A tryptophan, set in a strand and accompanied by tyrosines, isoleucines and acidic residues, marks this site on an alpha/beta hydrolase from Pedobacter. The binder is a nanobody. All structures and binding outcomes here are computed predictions, not measurements.

The target sequence, possibly a single domain of the protein: MKAFYYDIEPYKIEASGMSLTVLPMEDGTYRVCHFGNVVADLYPEITAAGIYWNGFGQLPLWFAEEIGQQIYACEI

The starting nanobody: QVQLVESGGGLVQAGGSLRLSCAASGFKGNNLRMAWYRQAPGKEREWVAAIRTRSGDTKYADSVKGRFTISRDNAKNTVYLQMNSLKPEDTAVYYCYVRQLGAYWGQGTQVTVSA

The predicted pose of the binder on its target:
Amino acid sequence: MKAFYYDIEPYKIEASGMSLTVLPMEDGTYRVCHFGNVVADLYPEITAAGIYWNGFGQLPLWFAEEIGQQIYACEI
Amino acid sequence: QVQLVESGGGLVQAGGSLRLSCAASGFKGNNLRMAWYRQAPGKEREWVAAIRTRSGDTKYADSVKGRFTISRDNAKNTVYLQMNSLKPEDTAVYYCYVRQLGAYWGQGTQVTVSA
Repeated sequence: MKAFYYDIEPYKIEASGMSLTVLPMEDGTYRVCHFGNVVADLYPEITAAGIYWNGFGQLPLWFAEEIGQQIYACEI
Repeated sequence: QVQLVESGGGLVQAGGSLRLSCAASGFKGNNLRMAWYRQAPGKEREWVAAIRTRSGDTKYADSVKGRFTISRDNAKNTVYLQMNSLKPEDTAVYYCYVRQLGAYWGQGTQVTVSA
């Protein structure tokens, strides 16, 4: 696979007491890792009503939204 | 809404130089992650160079190191790609790419390097 991270610096976030690593991906998704394991590939949907985070897989919606808030803070 | 406008492409002889520009509008603030990609005929799109607008950190694909320089003008939300010592293998459509809460692509600008 020739996928390459265009953002040269992954970043860490804290959510519900967990330290997670966020890898911004070329296709606009955010790969979220815990101790090196991928737990979700989140992507935002920007609407007039706000930002909705999708791709949370088996994560509870509330946790995916908390992670999304931390990503937003790093991205803005 | 969000727009990316590339300019600066053209035809140049091998060994020559070109400067590409990408003006970004409709994004929030000045904290953008901007990059250039290129796609030659019959090949997959490849990453060329990236810059983080806040820190100024840059990164280059090995094939362009020492020849290309990415830079920014944060007041204009504009990124530049200075391409020196151009080779025929640099011939491609060059795409501006911006990441801020997702990924955004420009329409592309053609660069043709003649032998």

Numbering runs sequentially along each chain, not by an antibody scheme. Residues belong to the nanobody unless assigned to the target. Initially, CDR3 lies against target Trp53, Tyr72 and Glu75, CDR1 meets the target's C-terminal Ile76, and framework Tyr37 and Trp47 rest on target Tyr6. Each step mutates the reference, the best design so far, and is compared with it.

What does Arg99Asn do in CDR3?

Result: The modelled interface improves, and this becomes the reference. Arg99 packs on target Pro24, hydrogen-bonds to target Tyr30 and forms a salt bridge with target Glu75. Asn99 instead touches target Phe4 and hydrogen-bonds to the backbone of target Met25. Ala103 gains contact with target Asp27, although Arg52 loses its salt bridge and Leu101 and Gly102 lose backbone bonds. A compact, neutral amide may suit this strand better than a long, charged side chain.

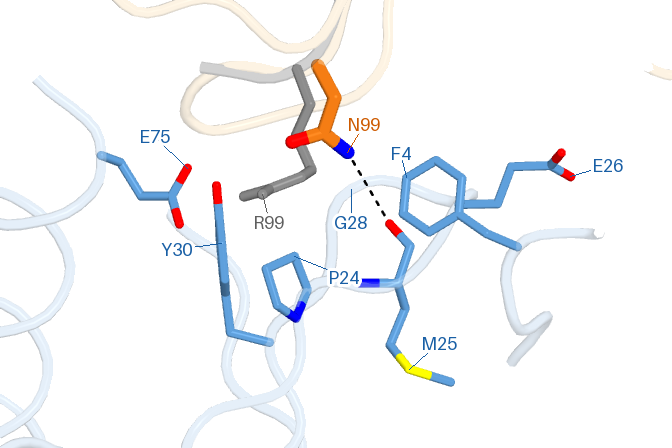
Arg99Asn near target Phe4, Met25, Tyr30 and Glu75, with the old side chain gray, the new one orange and target residues blue. Throughout, dashed lines are the polar contacts of just the one model drawn; the text counts only contacts that most of the models share.

How does Lys28Pro fare in CDR1?

Result: The predicted effect is positive, and the proline is carried forward. Lys28 packs against target Tyr72 and Ile76, whereas Pro28 only grazes them. Gln100 gains a hydrogen bond to the backbone of target Glu75, and Leu101 leaves target Ile76. Direct contact does not explain the gain; proline may help by restricting the loop's shape.

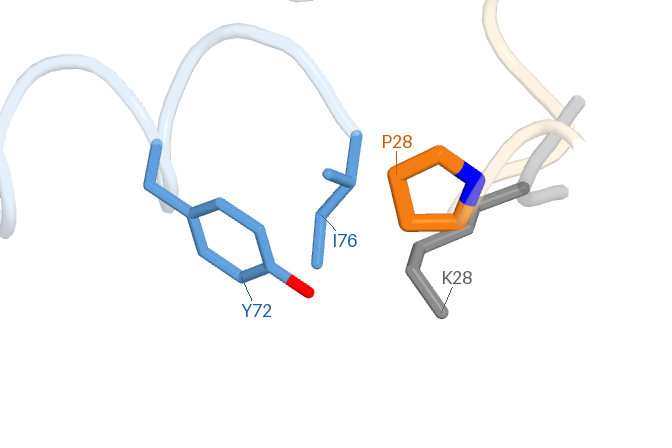
Lys28Pro beside target Tyr72 and Ile76.

What follows from Arg33Tyr+Ser55Asn+Lys59Asn, across CDR1 and CDR2?

Result: The design is predicted to bind more tightly, and all three mutations enter the reference. Position 33 trades target Pro24 and a salt bridge with target Glu75 for packing on target Asp7 and Ile8 and a hydrogen bond to the Asp7 backbone. Position 55 has no lasting contact either way, and 59 still just brushes target Asp7. Asn31 now engages target Cys74 and Ile76, and Asn99 reaches target Ile8. Tyrosine offers this loop both a flat ring and a polar tip, but its share of the gain is not isolated.

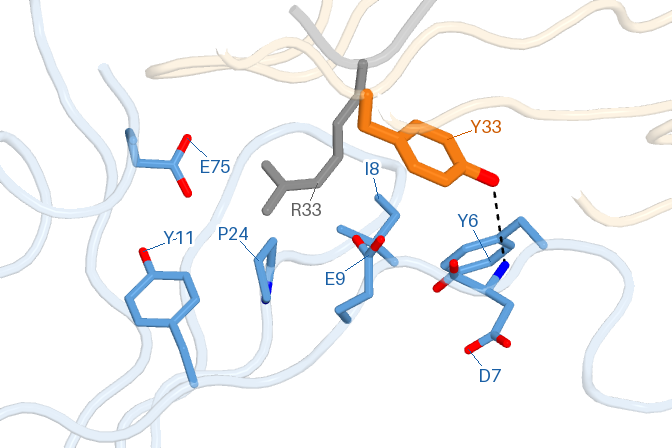
Arg33Tyr with target Asp7, Ile8, Pro24 and Glu75.

What happens with Asn31Glu+Asn59Leu+Tyr97Ser, one mutation in each CDR?

Result: The modelled interface deteriorates sharply, and no reliable pose emerges. In the reference, Asn31 bonds to the backbone of target Cys74, Tyr97 packs on target Glu26 and bonds to its backbone, and Asn59 is peripheral. Glutamate brings negative charge toward an acidic chain end, while serine lacks tyrosine's reach. Either could be responsible, and the leucine cannot be excluded.

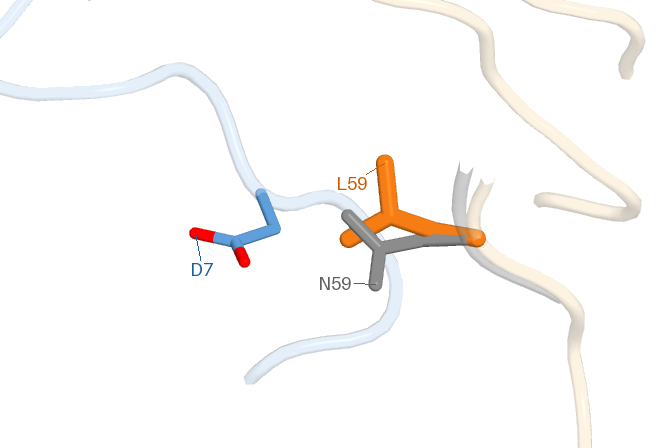
Asn59Leu near target Asp7, laid onto the earlier design's pose.

What is the effect of Gln100Tyr in CDR3?

Result: This variant is predicted to bind much more weakly. Like glutamine, Tyr100 packs on target Glu75 and bonds to its backbone. The losses lie in CDR1, where Pro28 and Asn31 release target Ile76 and Asn31 loses its bond to target Cys74. The bulky ring may disturb the neighbouring loop even while preserving its own contacts.

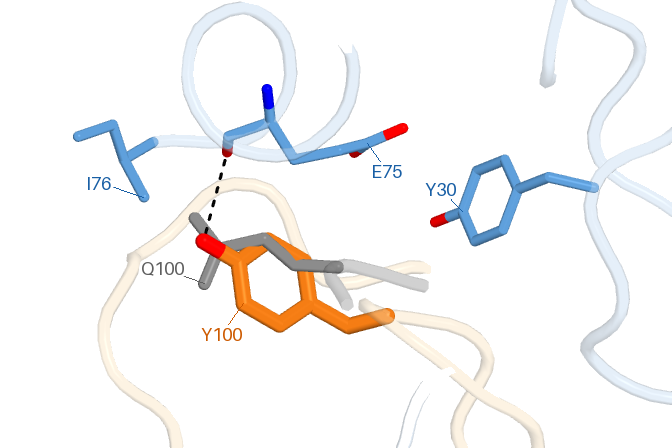
Gln100Tyr with target Tyr30, Glu75 and Ile76.

Where does Tyr33Lys+Asn99Arg+Gln100Asn lead, in CDR1 and CDR3?

Result: The predicted effect is strongly negative. Lys33 still touches target Asp7 but loses the backbone bond and target Ile8. Arg99 also leaves Ile8, spreading over target Pro24, Gly28 and Tyr30 with added hydrogen bonds. The shorter Asn100 keeps the bond to target Glu75 without the packing. Contacts from Asn31, Trp47 and Tyr97 lapse too, so arginine's new interactions apparently cannot offset the combined losses.

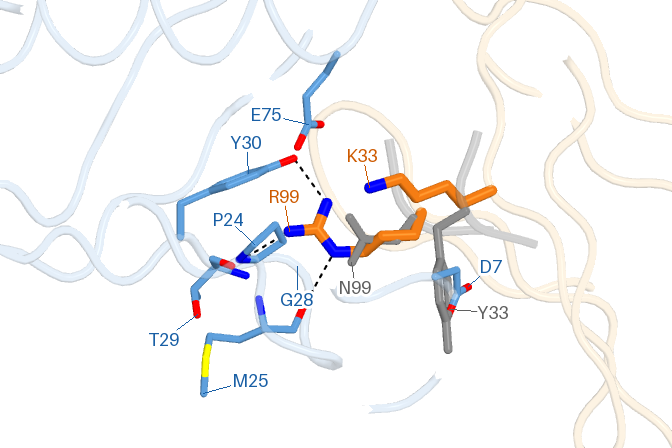
Asn99Arg and Tyr33Lys with target Asp7, Pro24, Gly28 and Tyr30.

How does the complex respond to Leu101Glu in CDR3?

Result: Predicted binding is far weaker, and the nanobody has no dependable placement. Leu101 packs among target Trp53, Tyr72 and Glu75, while its backbone bonds to target Tyr30 and Glu75. Glutamate would put a charge against aromatic rings and beside another acid, a likely reason for the loss.

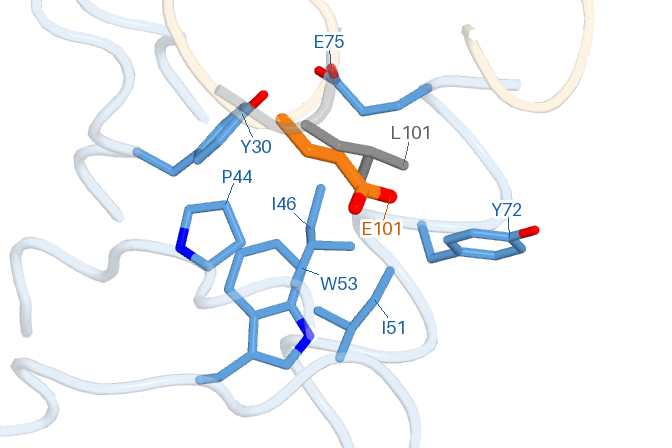
Leu101Glu laid onto the earlier design's pose, with target Trp53, Tyr72 and Glu75.

What about Asn30Arg+Tyr97Arg+Gly102Tyr, in CDR1 and CDR3?

Result: The modelled interface deteriorates severely, leaving the pose uncertain. Asn30 only skims target Ile76 in the reference, but Tyr97 holds target Glu26 and the Gly102 backbone bonds to target Tyr30. Losing the ring at 97 or crowding the glycine position could disrupt CDR3, though the three effects cannot be separated.

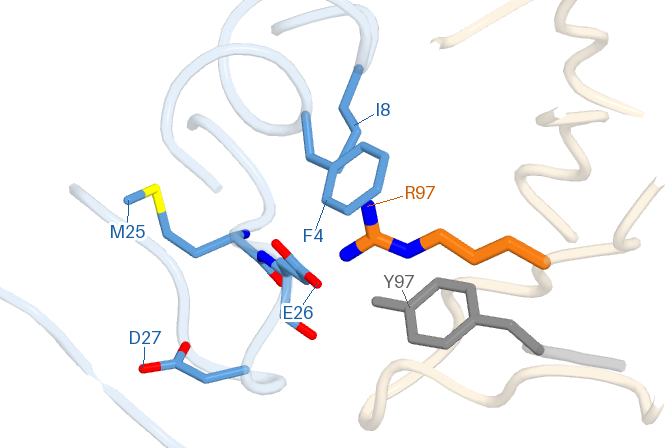
Tyr97Arg with target Met25, Glu26 and Asp27.

What does Asn99Asp make of the same CDR3 loop?

Result: The effect is predicted to be heavily negative, with no trustworthy pose. Asn99 packs on target Ile8 and bonds to the backbone of target Met25. Aspartate has nearly the same shape, but cannot donate a side-chain hydrogen bond and brings negative charge near target Glu26 and Glu75. Size alone therefore seems insufficient here.

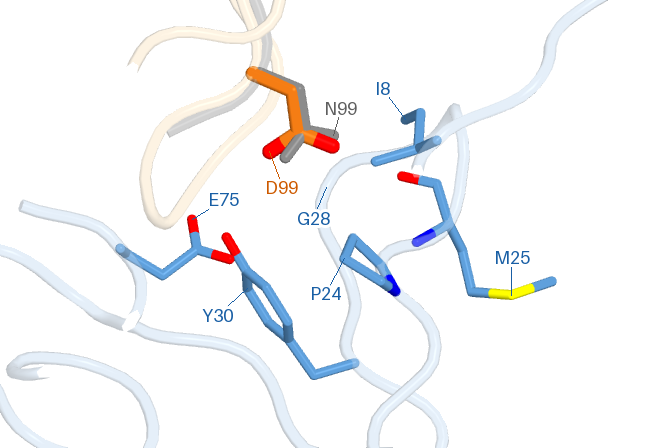
Asn99Asp laid onto the earlier design's pose, with target Ile8, Met25 and Glu75.

How does Tyr33Phe+Arg52Tyr+Tyr97Arg perform, touching all three CDRs?

Result: Much weaker binding is predicted, and the pose shifts. Phe33, lacking the hydroxyl, moves from target Asp7 and Ile8 to target Tyr5 and Tyr6. Tyr52 loses arginine's salt bridge with target Glu9 and finds no stable partner. Arg97 keeps the backbone bond to target Glu26, but neither it nor Tyr37 packs there. Several anchors change together, so no single mutation takes the blame.

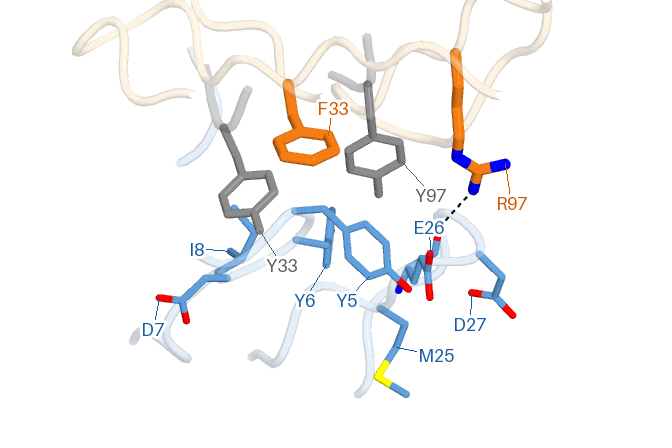
Tyr33Phe and Tyr97Arg with target Tyr5, Tyr6, Asp7, Ile8 and Glu26.

What comes of Asn59Ile+Tyr97Lys+Leu101Tyr, in CDR2 and CDR3?

Result: The modelled interface deteriorates greatly as the nanobody repositions. Ile59 now packs on target Asp7, and Lys97 retains the backbone bond to target Glu26 without the packing. Tyr101 extends to target Pro44, Ile46 and Ile51 but loses the backbone bond to target Glu75. Val2, Phe27 and Pro28 meet target Ile46, while CDR1 releases target Cys74 and Ile76. The new hydrophobic contacts appear to be a poor exchange.

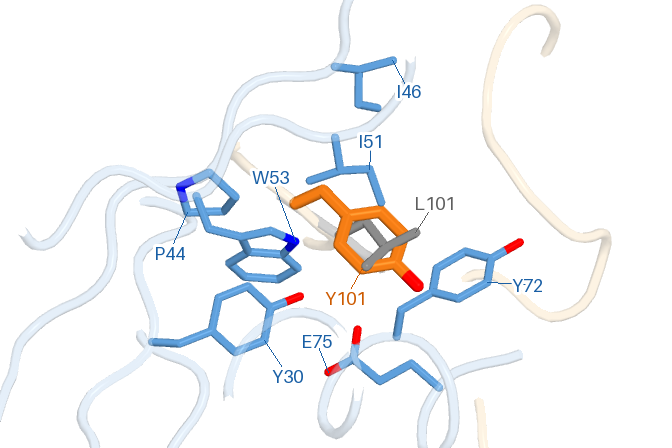
Leu101Tyr with target Pro44, Ile46, Ile51, Trp53 and Glu75.

What does Leu101Tyr do by itself?

Result: Again the design is predicted to bind far more weakly. Tyr101 keeps leucine's packing partners, adds target Pro44, Ile46 and Ile51, and bonds to the backbone of target Tyr72. Yet its backbone bond to target Glu75 disappears, as does CDR1's hold on target Cys74 and Ile76. This mutation alone thus reproduces those losses, suggesting that the hollow suits a smaller hydrophobic side chain.

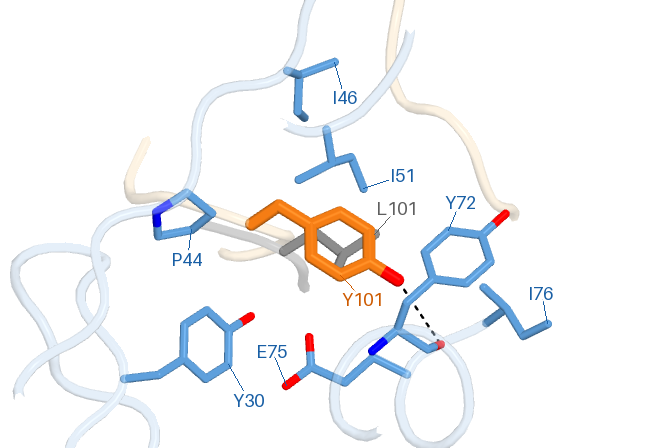
Leu101Tyr alone, with target Pro44, Ile46, Ile51, Tyr72 and Ile76.

How does Tyr104Ser fare at the end of CDR3?

Result: The predicted effect is negative. Tyr104 lightly touches target Ile46, while serine makes no consistent contact. Asn99 gains a bond to target Tyr30, but Asn31 stops packing on target Ile76. The ring may support the loop's shape more than it contacts the target.

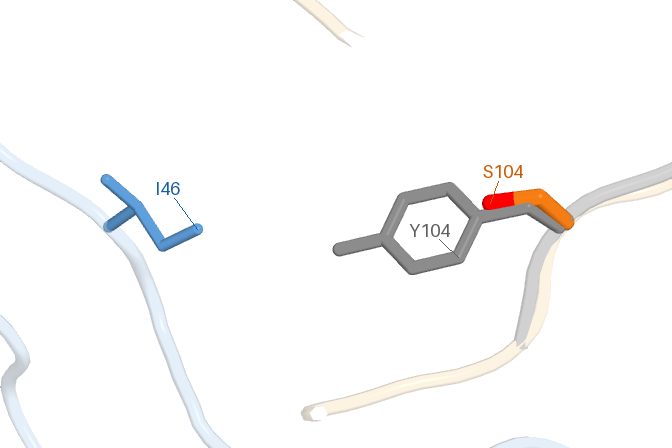
Tyr104Ser near target Ile46.

What happens with Asn59Tyr+Asn99Arg+Gln100Asn, in CDR2 and CDR3?

Result: The modelled interface deteriorates substantially. Tyr59 gains packing on target Asp7. Arg99 keeps target Ile8 and adds target Pro24, Gly28 and Tyr30, but loses the backbone bond to target Met25. Asn100 again bonds to target Glu75 without packing, and Trp47 leaves target Tyr5. The Arg99 and Asn100 pair now appears in two disfavored designs, which casts suspicion on it without isolating either member.

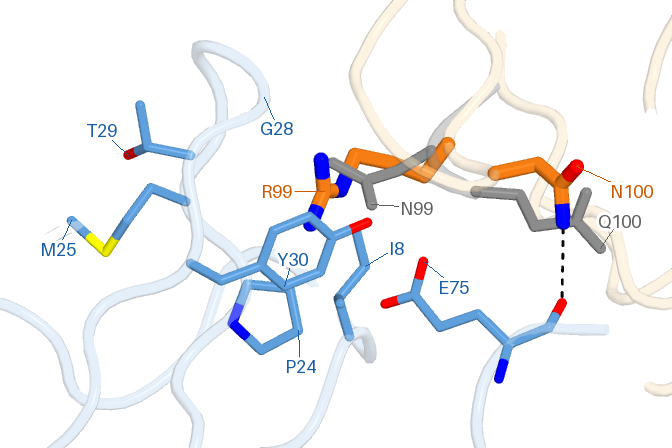
Asn99Arg and Gln100Asn with target Ile8, Pro24, Met25, Tyr30 and Glu75.

What is the effect of Asn30Leu in CDR1?

Result: Binding is predicted to be considerably weaker. Both side chains merely graze target Ile76. Neighbouring Asn31 loses its packing there, while Asn99 gains a bond to target Tyr30. These modest changes hardly explain so large a decline.

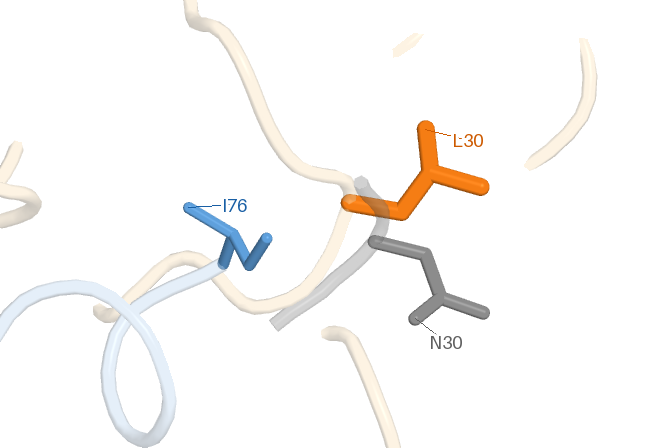
Asn30Leu beside target Ile76.

And what of Asn30Ala at the same position?

Result: The predicted effect is negative, though less so than with leucine. Alanine also skims target Ile76, and Asn99 again gains the bond to target Tyr30, with no contact lost. The contacts offer no explanation; asparagine may favor a loop conformation that the replacements support less well.

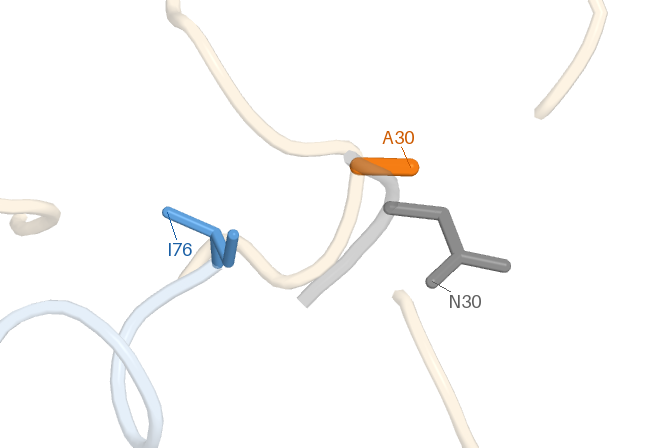
Asn30Ala beside target Ile76.

What follows from Arg52Trp+Tyr97Lys+Asn99Met, in CDR2 and CDR3?

Result: The nanobody is predicted to bind much more weakly. Trp52 exchanges the salt bridge with target Glu9 for packing on target Ile8. Met99 also touches Ile8, but loses the bond to target Met25. Lys97 keeps its backbone bond to target Glu26 without packing, and Asn31 releases target Cys74 and Ile76. Hydrophobic bulk seems not to replace these polar anchors, although the mutations act together.

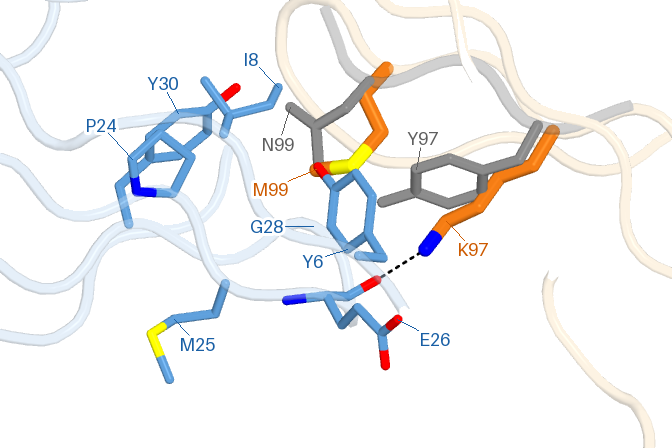
Asn99Met and Tyr97Lys with target Ile8, Met25 and Glu26.

The best design overall is the reference from the third step, carrying Lys28Pro+Arg33Tyr+Ser55Asn+Lys59Asn+Arg99Asn. Its modelled interface is confidently placed and far better than the starting one.

Its sequence: QVQLVESGGGLVQAGGSLRLSCAASGFPGNNLYMAWYRQAPGKEREWVAAIRTRNGDTNYADSVKGRFTISRDNAKNTVYLQMNSLKPEDTAVYYCYVNQLGAYWGQGTQVTVSA

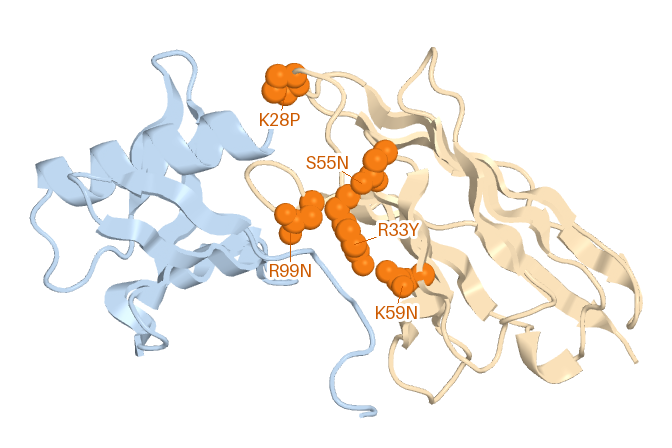
The whole final complex, with the target pale blue, the nanobody pale orange and side chains that differ from the start as orange spheres.

What does this target want from a binder? In CDR3, the predictions favor a medium-sized hydrophobic leucine at 101 against target Trp53 and Tyr72, a neutral amide at 99 for the backbone of target Met25, and glutamine at 100 against target Glu75. The backbones of Leu101 and Gly102 bond to target Tyr30. In CDR1, they favor proline at 28 and asparagine at 30, with Asn31 holding target Cys74 and Ile76.

The favored design also places tyrosines at 33, on target Asp7 and Ile8, and at 97, on target Glu26, while Arg52 pairs with target Glu9. These positions are changed only in combinations, so their individual value is less certain. Framework Tyr37 and Trp47 complete the interface, resting on target Glu26 and on target Tyr5 and Tyr6 respectively.

The predictions disfavor acids at 99 or 101, tyrosine at 100 or 101, nonpolar replacements at 30, and trimming Tyr104 to serine. Above all, they favor keeping CDR1 and CDR3 seated together on the target's C-terminal end over gaining extra contacts at that grip's expense.